# Antibody variants against Drosophila RPAC2

The target is RPAC2, a subunit shared by RNA polymerases I and III, from Drosophila melanogaster.

Target sequence: MGALAELAGDEKNGEGSRTFVFTNEGHTLGNALKTIIARYPEVDFCGYTIPHPTEQKLHFRIQSRRDRAIDILKRGLEDLEGLCDHTIVTFEKEMAEFNAMKVEN

Starting antibody Fv: VH: EVQLVQSGAEVKKPGESLKISCKGSGYSLTYDYVGWVRQMPGKGLEWMGIISLYDSRIRYSPSFQGQVTISADKSITTAYLQWSSLKASDTAMYYCARRFPPDYVKPFALWGQGTLVTVSS VL: DIVMTQTPLSSPVTLGQPASISCRSSQSLYYFPFGNRLSWLQQRPGQPPRLLIYEVSNRYSGVPDRFSGSGAGTDFTLKISRVEAEDVGVYYCMQNSVRSATFGGGTKVEIK

The predicted pose of the binder on its target:
Amino acid sequence: MGALAELAGDEKNGEGSRTFVFTNEGHTLGNALKTIIARYPEVDFCGYTIPHPTEQKLHFRIQSRRDRAIDILKRGLEDLEGLCDHTIVTFEKEMAEFNAMKVEN
Amino acid sequence: EVQLVQSGAEVKKPGESLKISCKGSGYSLTYDYVGWVRQMPGKGLEWMGIISLYDSRIRYSPSFQGQVTISADKSITTAYLQWSSLKASDTAMYYCARRFPPDYVKPFALWGQGTLVTVSS
Amino acid sequence: DIVMTQTPLSSPVTLGQPASISCRSSQSLYYFPFGNRLSWLQQRPGQPPRLLIYEVSNRYSGVPDRFSGSGAGTDFTLKISRVEAEDVGVYYCMQNSVRSATFGGGTKVEIK
């Protein structure tokens, strides 16, 4: 189970700034999620680190003056899921068209 | 032609179980999502939840979590909405909806005709 | 959850006059990479909902050009340039993510 937690001590910064810790995740999730979230107009900063390479933990930082960081994270994860689903649908359509041409040949 | 066809109207008593269906025809639904919507008499639309026909994952609206069961049979392109014990407050019109064409980035353009569920003592 | 607030609740309109319906969301509806995911639905009396507008401003197939949508971020508007008798019904804004959706409370359009 990939656990999600918040770093202790962030509560003093308001709800718009948080660092989230993902267990058993690395650069694949970090880079993809950063790419998506960094483009939101309400996001002032988004970045990630892997502080201990031997631990499978990803530290993901979001800062926003307008919206809660947890809501931004939730939207980012939903957008990532949607992008993956769209990619799968597009791939399946192209494979079906490719196989139909092979049968005709 | 592409259609969503729902099962017929139901009249039930409180405490009875019920399972209503939404079947897609005229197109493959393998890579799509089916959403369920409640409309109580004289009220607006309420999102209940959604199921992926690709991986069978379900998301309930918080208001409906634990109140209904959403499921699907991918082999016949059918989604289901189920109650284990109906209440009079479940009296409503129930719609299914899906994206068309079937793709996350497309709008919910297809709507079933609705299933009227009446629960009365 | 995203809350969608529609105004007005009721819009009685003289035949041939314009109508304007507002929808405000509690959060931005921008979806990467495809833009704002805001749809408008029409529900005529006794009928299921029908898609009118998707992605803020795109008319769905078969929808007359007197219907138009606009907006961005959290504020969106549906306009009917000249209301006809067939336009009577309830209009809903709808937002959706991958696995969830929220509707506005509805706006009843009727001929006065």

The site follows a helical stretch from D71 to E92, where acidic side chains lie among G82, L83, H86, I88 and V89. A second segment, T35 to E42, adds part of a helix and a loop.

Binder residues carry HC or LC for the heavy or light chain, numbered sequentially along each; unprefixed residues are the target's. All structures and binding outcomes here are computed predictions, not measurements. Each step is compared with the template, the best design so far.

## Step 1: HC R57N and LC V98S

With HC R57N and LC V98S, the Fv is predicted to bind worse than the start. Neither design is placed reliably on the target, so contacts cannot explain the difference.

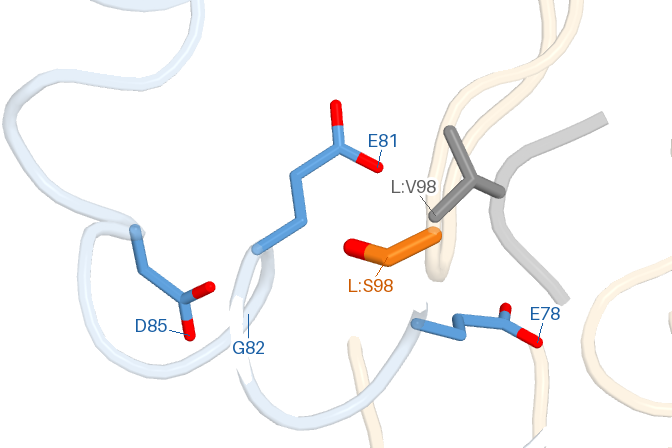
LC V98S with E78, E81, G82 and D85, showing the old side chain in gray, the new in orange and target residues in blue. These views use one predicted model apiece and draw its polar contacts as dashes; the text follows the consensus of the predictions, so the two can differ.

## Step 2: HC P102W, HC D103N and LC Y31R

HC P102W, HC D103N and LC Y31R give a poorer predicted binder. They add bulk and positive charge, but there is still no dependable interface to interpret. The start remains the template.

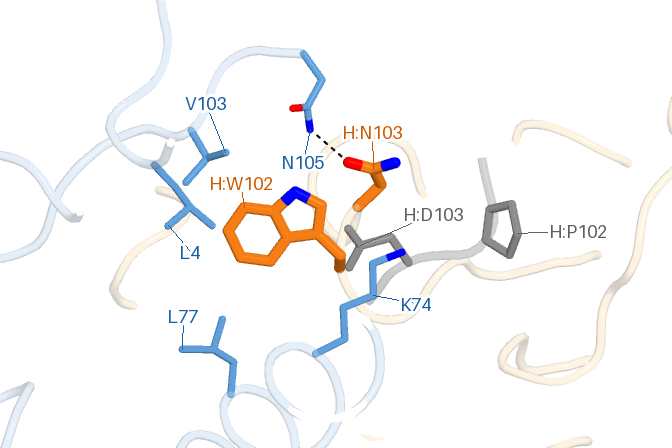
HC P102W and HC D103N with L4, K74, L77, V103 and N105, the old binder overlaid on the new pose.

## Step 3: HC S52F, LC P33Y and LC R99H

With HC S52F, LC P33Y and LC R99H, the modelled interaction gets much stronger, and a defined complex appears. LC Y33 rests against L83 and H86 and hydrogen-bonds to H86, which a proline side chain cannot do. LC H99 packs against and hydrogen-bonds to E81, while HC F52 only grazes D85 and V89. The credit cannot be divided, and all three mutations enter the template.

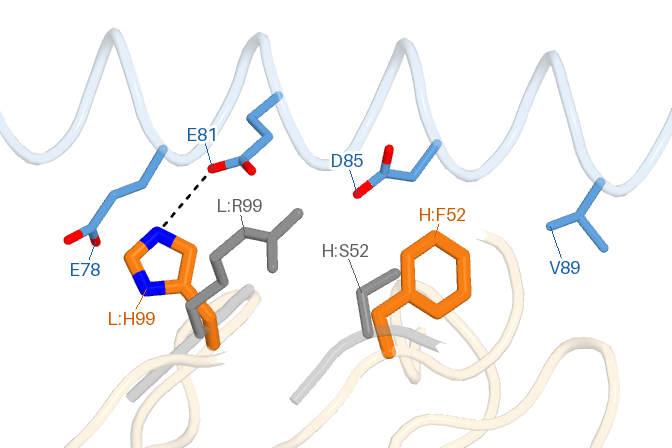
LC R99H and HC S52F with E78, E81, D85 and V89.

## Step 4: LC Q27S, LC Y31N and LC F34Q

LC Q27S, LC Y31N and LC F34Q are expected to hurt greatly. In the template, LC Q27 meets D71, LC Y31 lies against R75 and D79, and LC F34 covers L83. Smaller polar replacements probably remove too much packing surface, and the binder's position becomes uncertain.

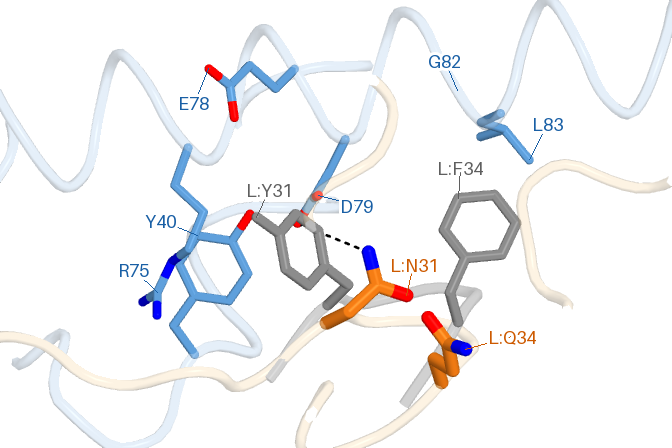
LC Y31N and LC F34Q with Y40, R75, E78, D79, G82 and L83.

## Step 5: HC F100L, LC Y33L and LC S97K

HC F100L, LC Y33L and LC S97K make a far poorer predicted binder, with no reliable placement. HC F100 has no lasting target contact and LC S97 only brushes E78. Suspicion therefore falls on losing the LC Y33 ring and its bond to H86, although the long lysine could also interfere.

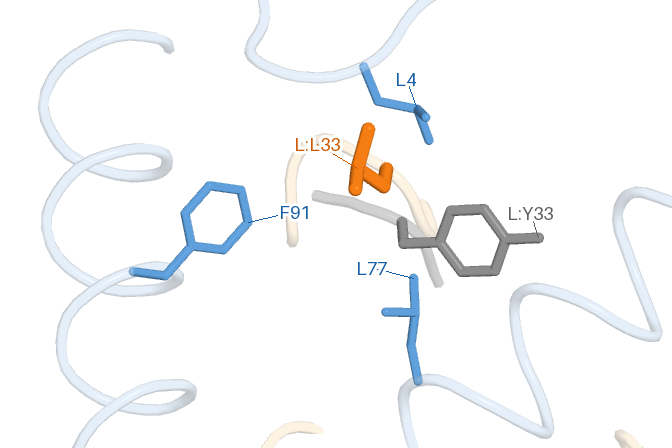
LC Y33L with L4, L77 and F91, the old binder overlaid on the new pose.

## Step 6: HC R57H and HC R59W

HC R57H and HC R59W leave the modelled interaction much weaker and its geometry unresolved. In the template, HC R57 forms salt bridges with E81 and D85, and HC R59 with E81. Tryptophan and mostly neutral histidine presumably cannot replace this charge pairing.

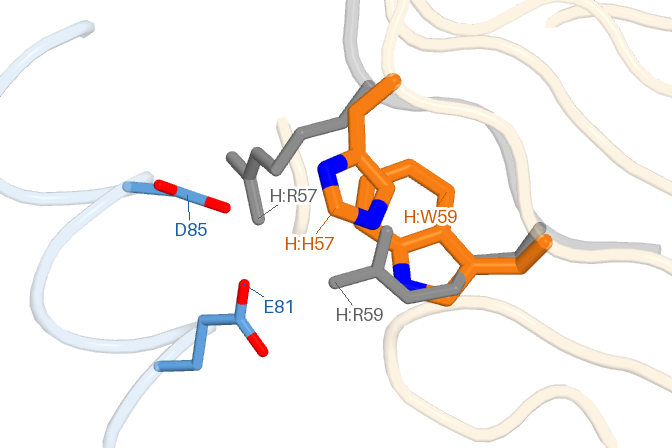
HC R57H and HC R59W with E81 and D85.

## Step 7: HC F100D, HC P101V and HC P102Y

After HC F100D, HC P101V and HC P102Y, predicted binding is about the same. HC V101 packs against V89 and makes a backbone hydrogen bond to H86, while HC Y102 trades the proline's H86 contact for V89 and K93. New contacts need not bring a net gain, and the template is unchanged.

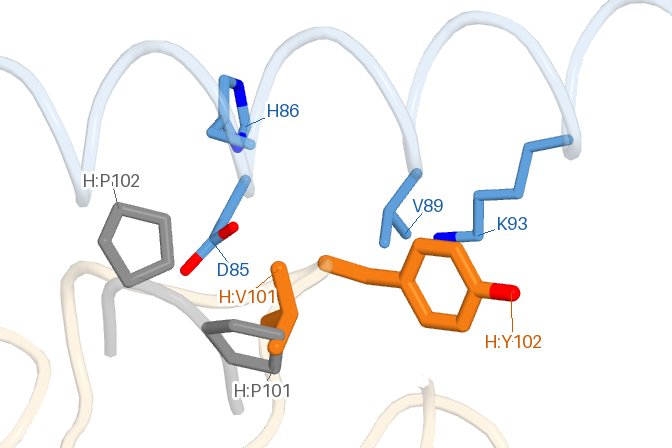
HC P102Y and HC P101V with D85, H86, V89 and K93, the old binder overlaid on the new pose.

## Step 8: HC R57L and LC Y33F

The variant with HC R57L and LC Y33F is predicted to bind far worse and has no settled position. Leucine cannot form the salt bridges to E81 and D85, and phenylalanine lacks a hydroxyl for H86. Either loss could be responsible.

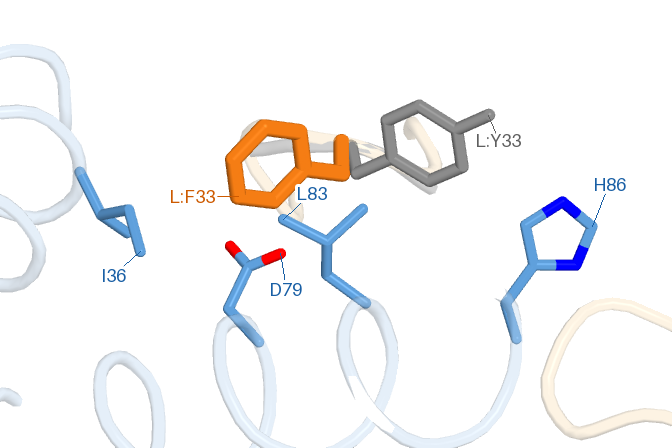
LC Y33F with I36, D79, L83 and H86.

## Step 9: HC R57Y, HC F100Y and HC P101K

Together, HC R57Y, HC F100Y and HC P101K are expected to hurt severely. The HC R57 salt bridges are again removed, and the complex becomes ill-defined. A lysine at HC 101, where proline skims V89, apparently cannot supply the missing charge from there.

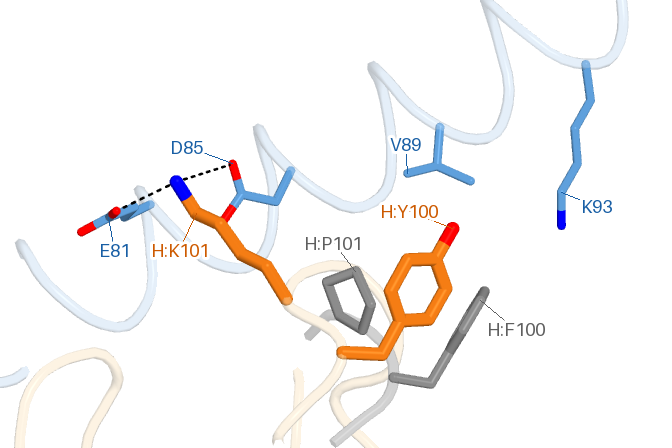
HC P101K and HC F100Y with E81, D85, V89 and K93.

## Step 10: HC Y31E, HC Y33N and HC Y54N

The modelled interaction gets weaker with HC Y31E, HC Y33N and HC Y54N. The short asparagines lose the HC Y33 bond to D85 and the HC Y54 contacts with I88 and E92. HC E31 still touches V89 but brings negative charge close to E92, a likely repulsion.

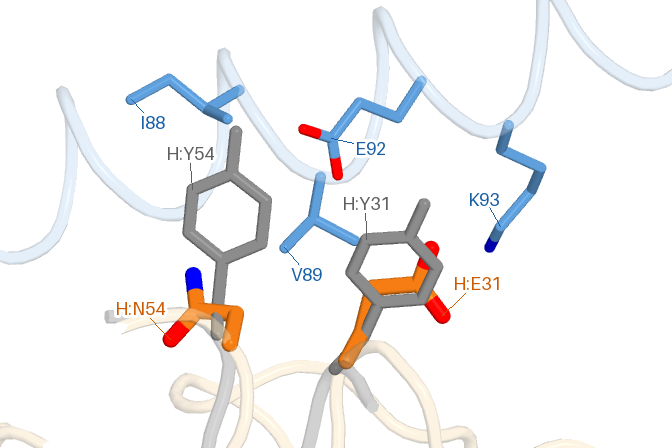
HC Y31E and HC Y54N with I88, V89, E92 and K93.

## Step 11: HC R57N and LC V98H

Pairing HC R57N with LC V98H yields a poorer predicted binder. HC N57 offers a hydrogen bond to E81 in place of salt bridges. LC H98 keeps valine's contacts with E78 and G82 and adds E81 and D85, seemingly without making up for the arginine.

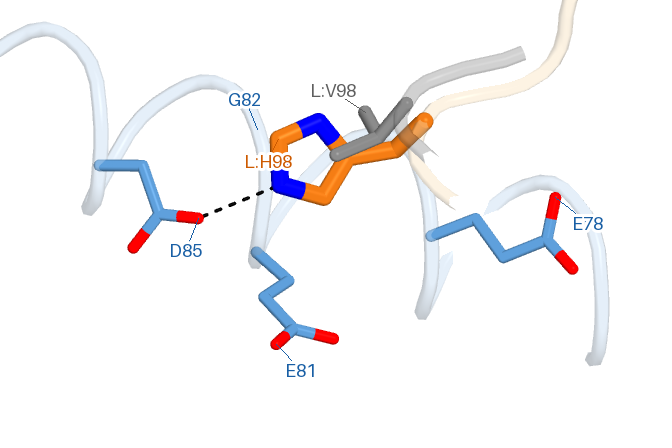
LC V98H with E78, E81, G82 and D85.

## Step 12: HC F100D, HC Y104P and LC V98P

With HC F100D, HC Y104P and LC V98P, the Fv is predicted to bind far better and becomes the template. HC P104 meets D85 as well as H86, LC P98 keeps only the G82 contact, and HC D103 settles against H86 and V89. HC D100 makes no steady contact, and hydrogen bonds from HC Y33 to D85 and LC H99 to E81 disappear.

These contacts hardly explain so large a gain. Proline restricts the backbone and may hold the loops in a favorable shape, but no mutation is tested alone.

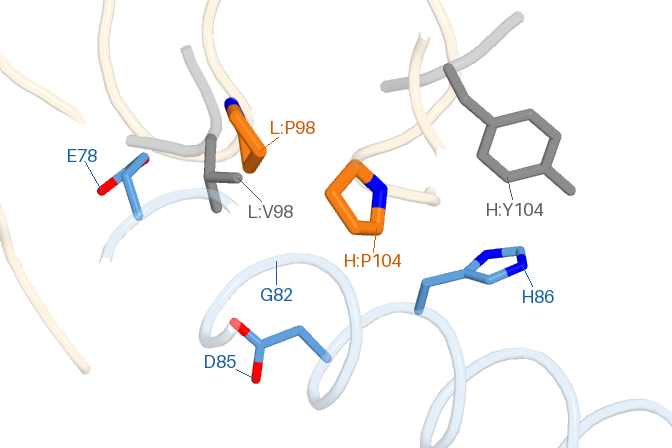
HC Y104P and LC V98P with E78, G82, D85 and H86, the old binder overlaid on the new pose.

## Step 13: HC R59H, LC Q27H and LC F32Y

HC R59H, LC Q27H and LC F32Y are expected to hurt. HC R59, now bridging E78 and E81, gives way to a histidine that only hydrogen-bonds to E81. LC Y32 keeps R39 but loses I36, perhaps because its hydroxyl suits that nonpolar neighbor poorly. A new bond from LC H27 to D71 does not appear to compensate.

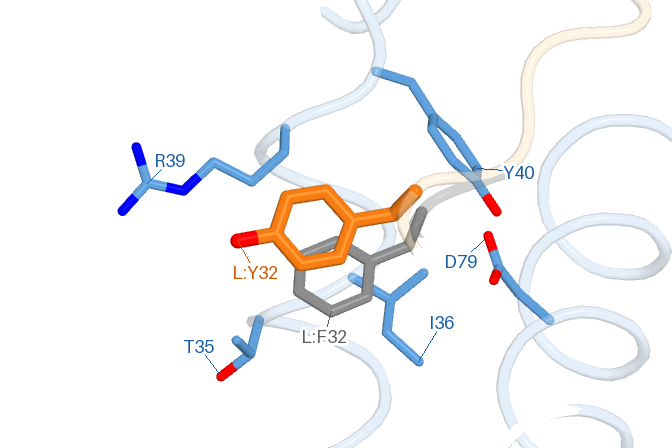
LC F32Y with T35, I36, R39, Y40 and D79.

## Step 14: LC F32L and LC Y33N

LC F32L and LC Y33N give a better predicted binder, and both join the template. LC L32 preserves the packing against I36 and R39 and the backbone bond to D79. LC Y33 by now only packs against L83 and H86; asparagine keeps L83 and hydrogen-bonds to D79 through both backbone and side chain. This fuller pairing with the carboxylate plausibly explains the gain.

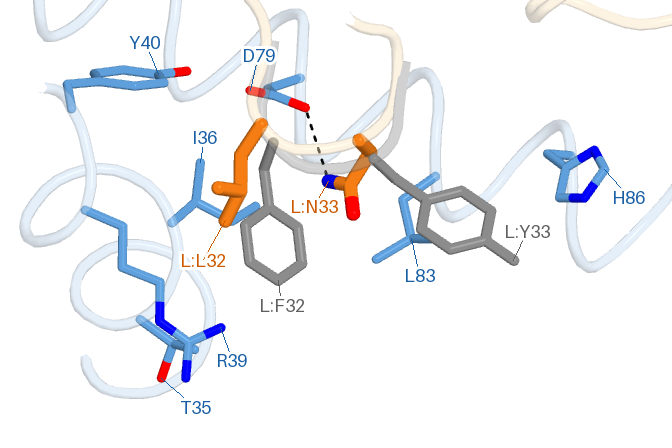
LC F32L and LC Y33N with T35, I36, R39, Y40, D79, L83 and H86.

## Step 15: LC Y31N, LC F34K and LC H99Y

LC Y31N, LC F34K and LC H99Y make the modelled interaction far weaker, leaving no trustworthy placement. They remove the rings covering R75, D79, G82 and L83, along with the histidine that bonds to E81 and D85. The result echoes step 4, which also replaces both rings.

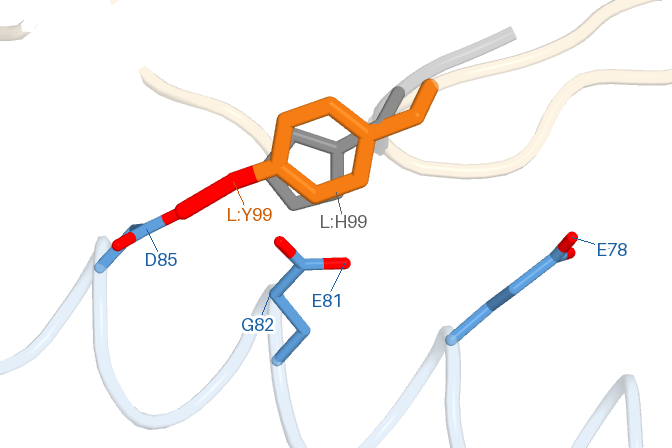
LC H99Y with E78, E81, G82 and D85.

## Step 16: LC Y30F, LC N33M and LC F34N

Carrying LC Y30F, LC N33M and LC F34N, the Fv is predicted to bind worse. LC F30 retains the contacts with Y40, P41 and R75. The likelier causes are LC M33, which packs against L83 and H86 but loses the D79 bonds, and LC N34, which has no steady target contact.

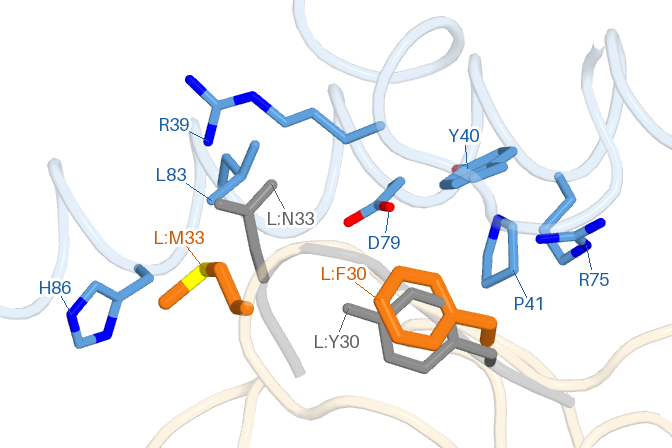
LC Y30F and LC N33M with R39, Y40, P41, R75, D79, L83 and H86.

## The resulting design

The step 14 variant ranks highest and is predicted to bind far better than the start, with a confidently modelled interface. It carries HC S52F, HC F100D, HC Y104P, LC F32L, LC P33N, LC V98P and LC R99H.

Final Fv: VH: EVQLVQSGAEVKKPGESLKISCKGSGYSLTYDYVGWVRQMPGKGLEWMGIIFLYDSRIRYSPSFQGQVTISADKSITTAYLQWSSLKASDTAMYYCARRDPPDPVKPFALWGQGTLVTVSS VL: DIVMTQTPLSSPVTLGQPASISCRSSQSLYYLNFGNRLSWLQQRPGQPPRLLIYEVSNRYSGVPDRFSGSGAGTDFTLKISRVEAEDVGVYYCMQNSPHSATFGGGTKVEIK

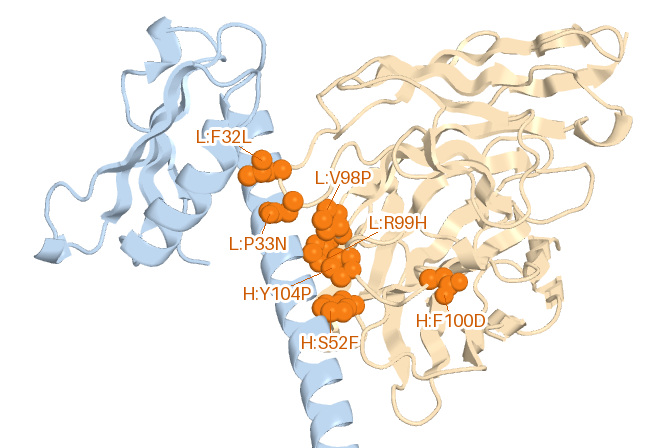
The final complex, with the target pale blue, the binder pale orange and side chains that differ from the start as orange spheres.

## What the target wants

The predictions favor positive charge and hydrogen-bond donors along the acidic helix: arginines at HC 57 and HC 59 for E78, E81 and D85, histidine at LC 99 beside them, and asparagine at LC 33 for D79.

Around these, they favor aromatic rings at LC 31 and LC 34, a nonpolar side chain at LC 32 against I36, tyrosines at HC 31, HC 33 and HC 54 along D85 to E92, and compact prolines at HC 104 and LC 98.

They disfavor combinations that neutralize the arginines, replace those rings with polar side chains, or put an acid near E92. Because every step combines mutations, each single-position preference remains an inference.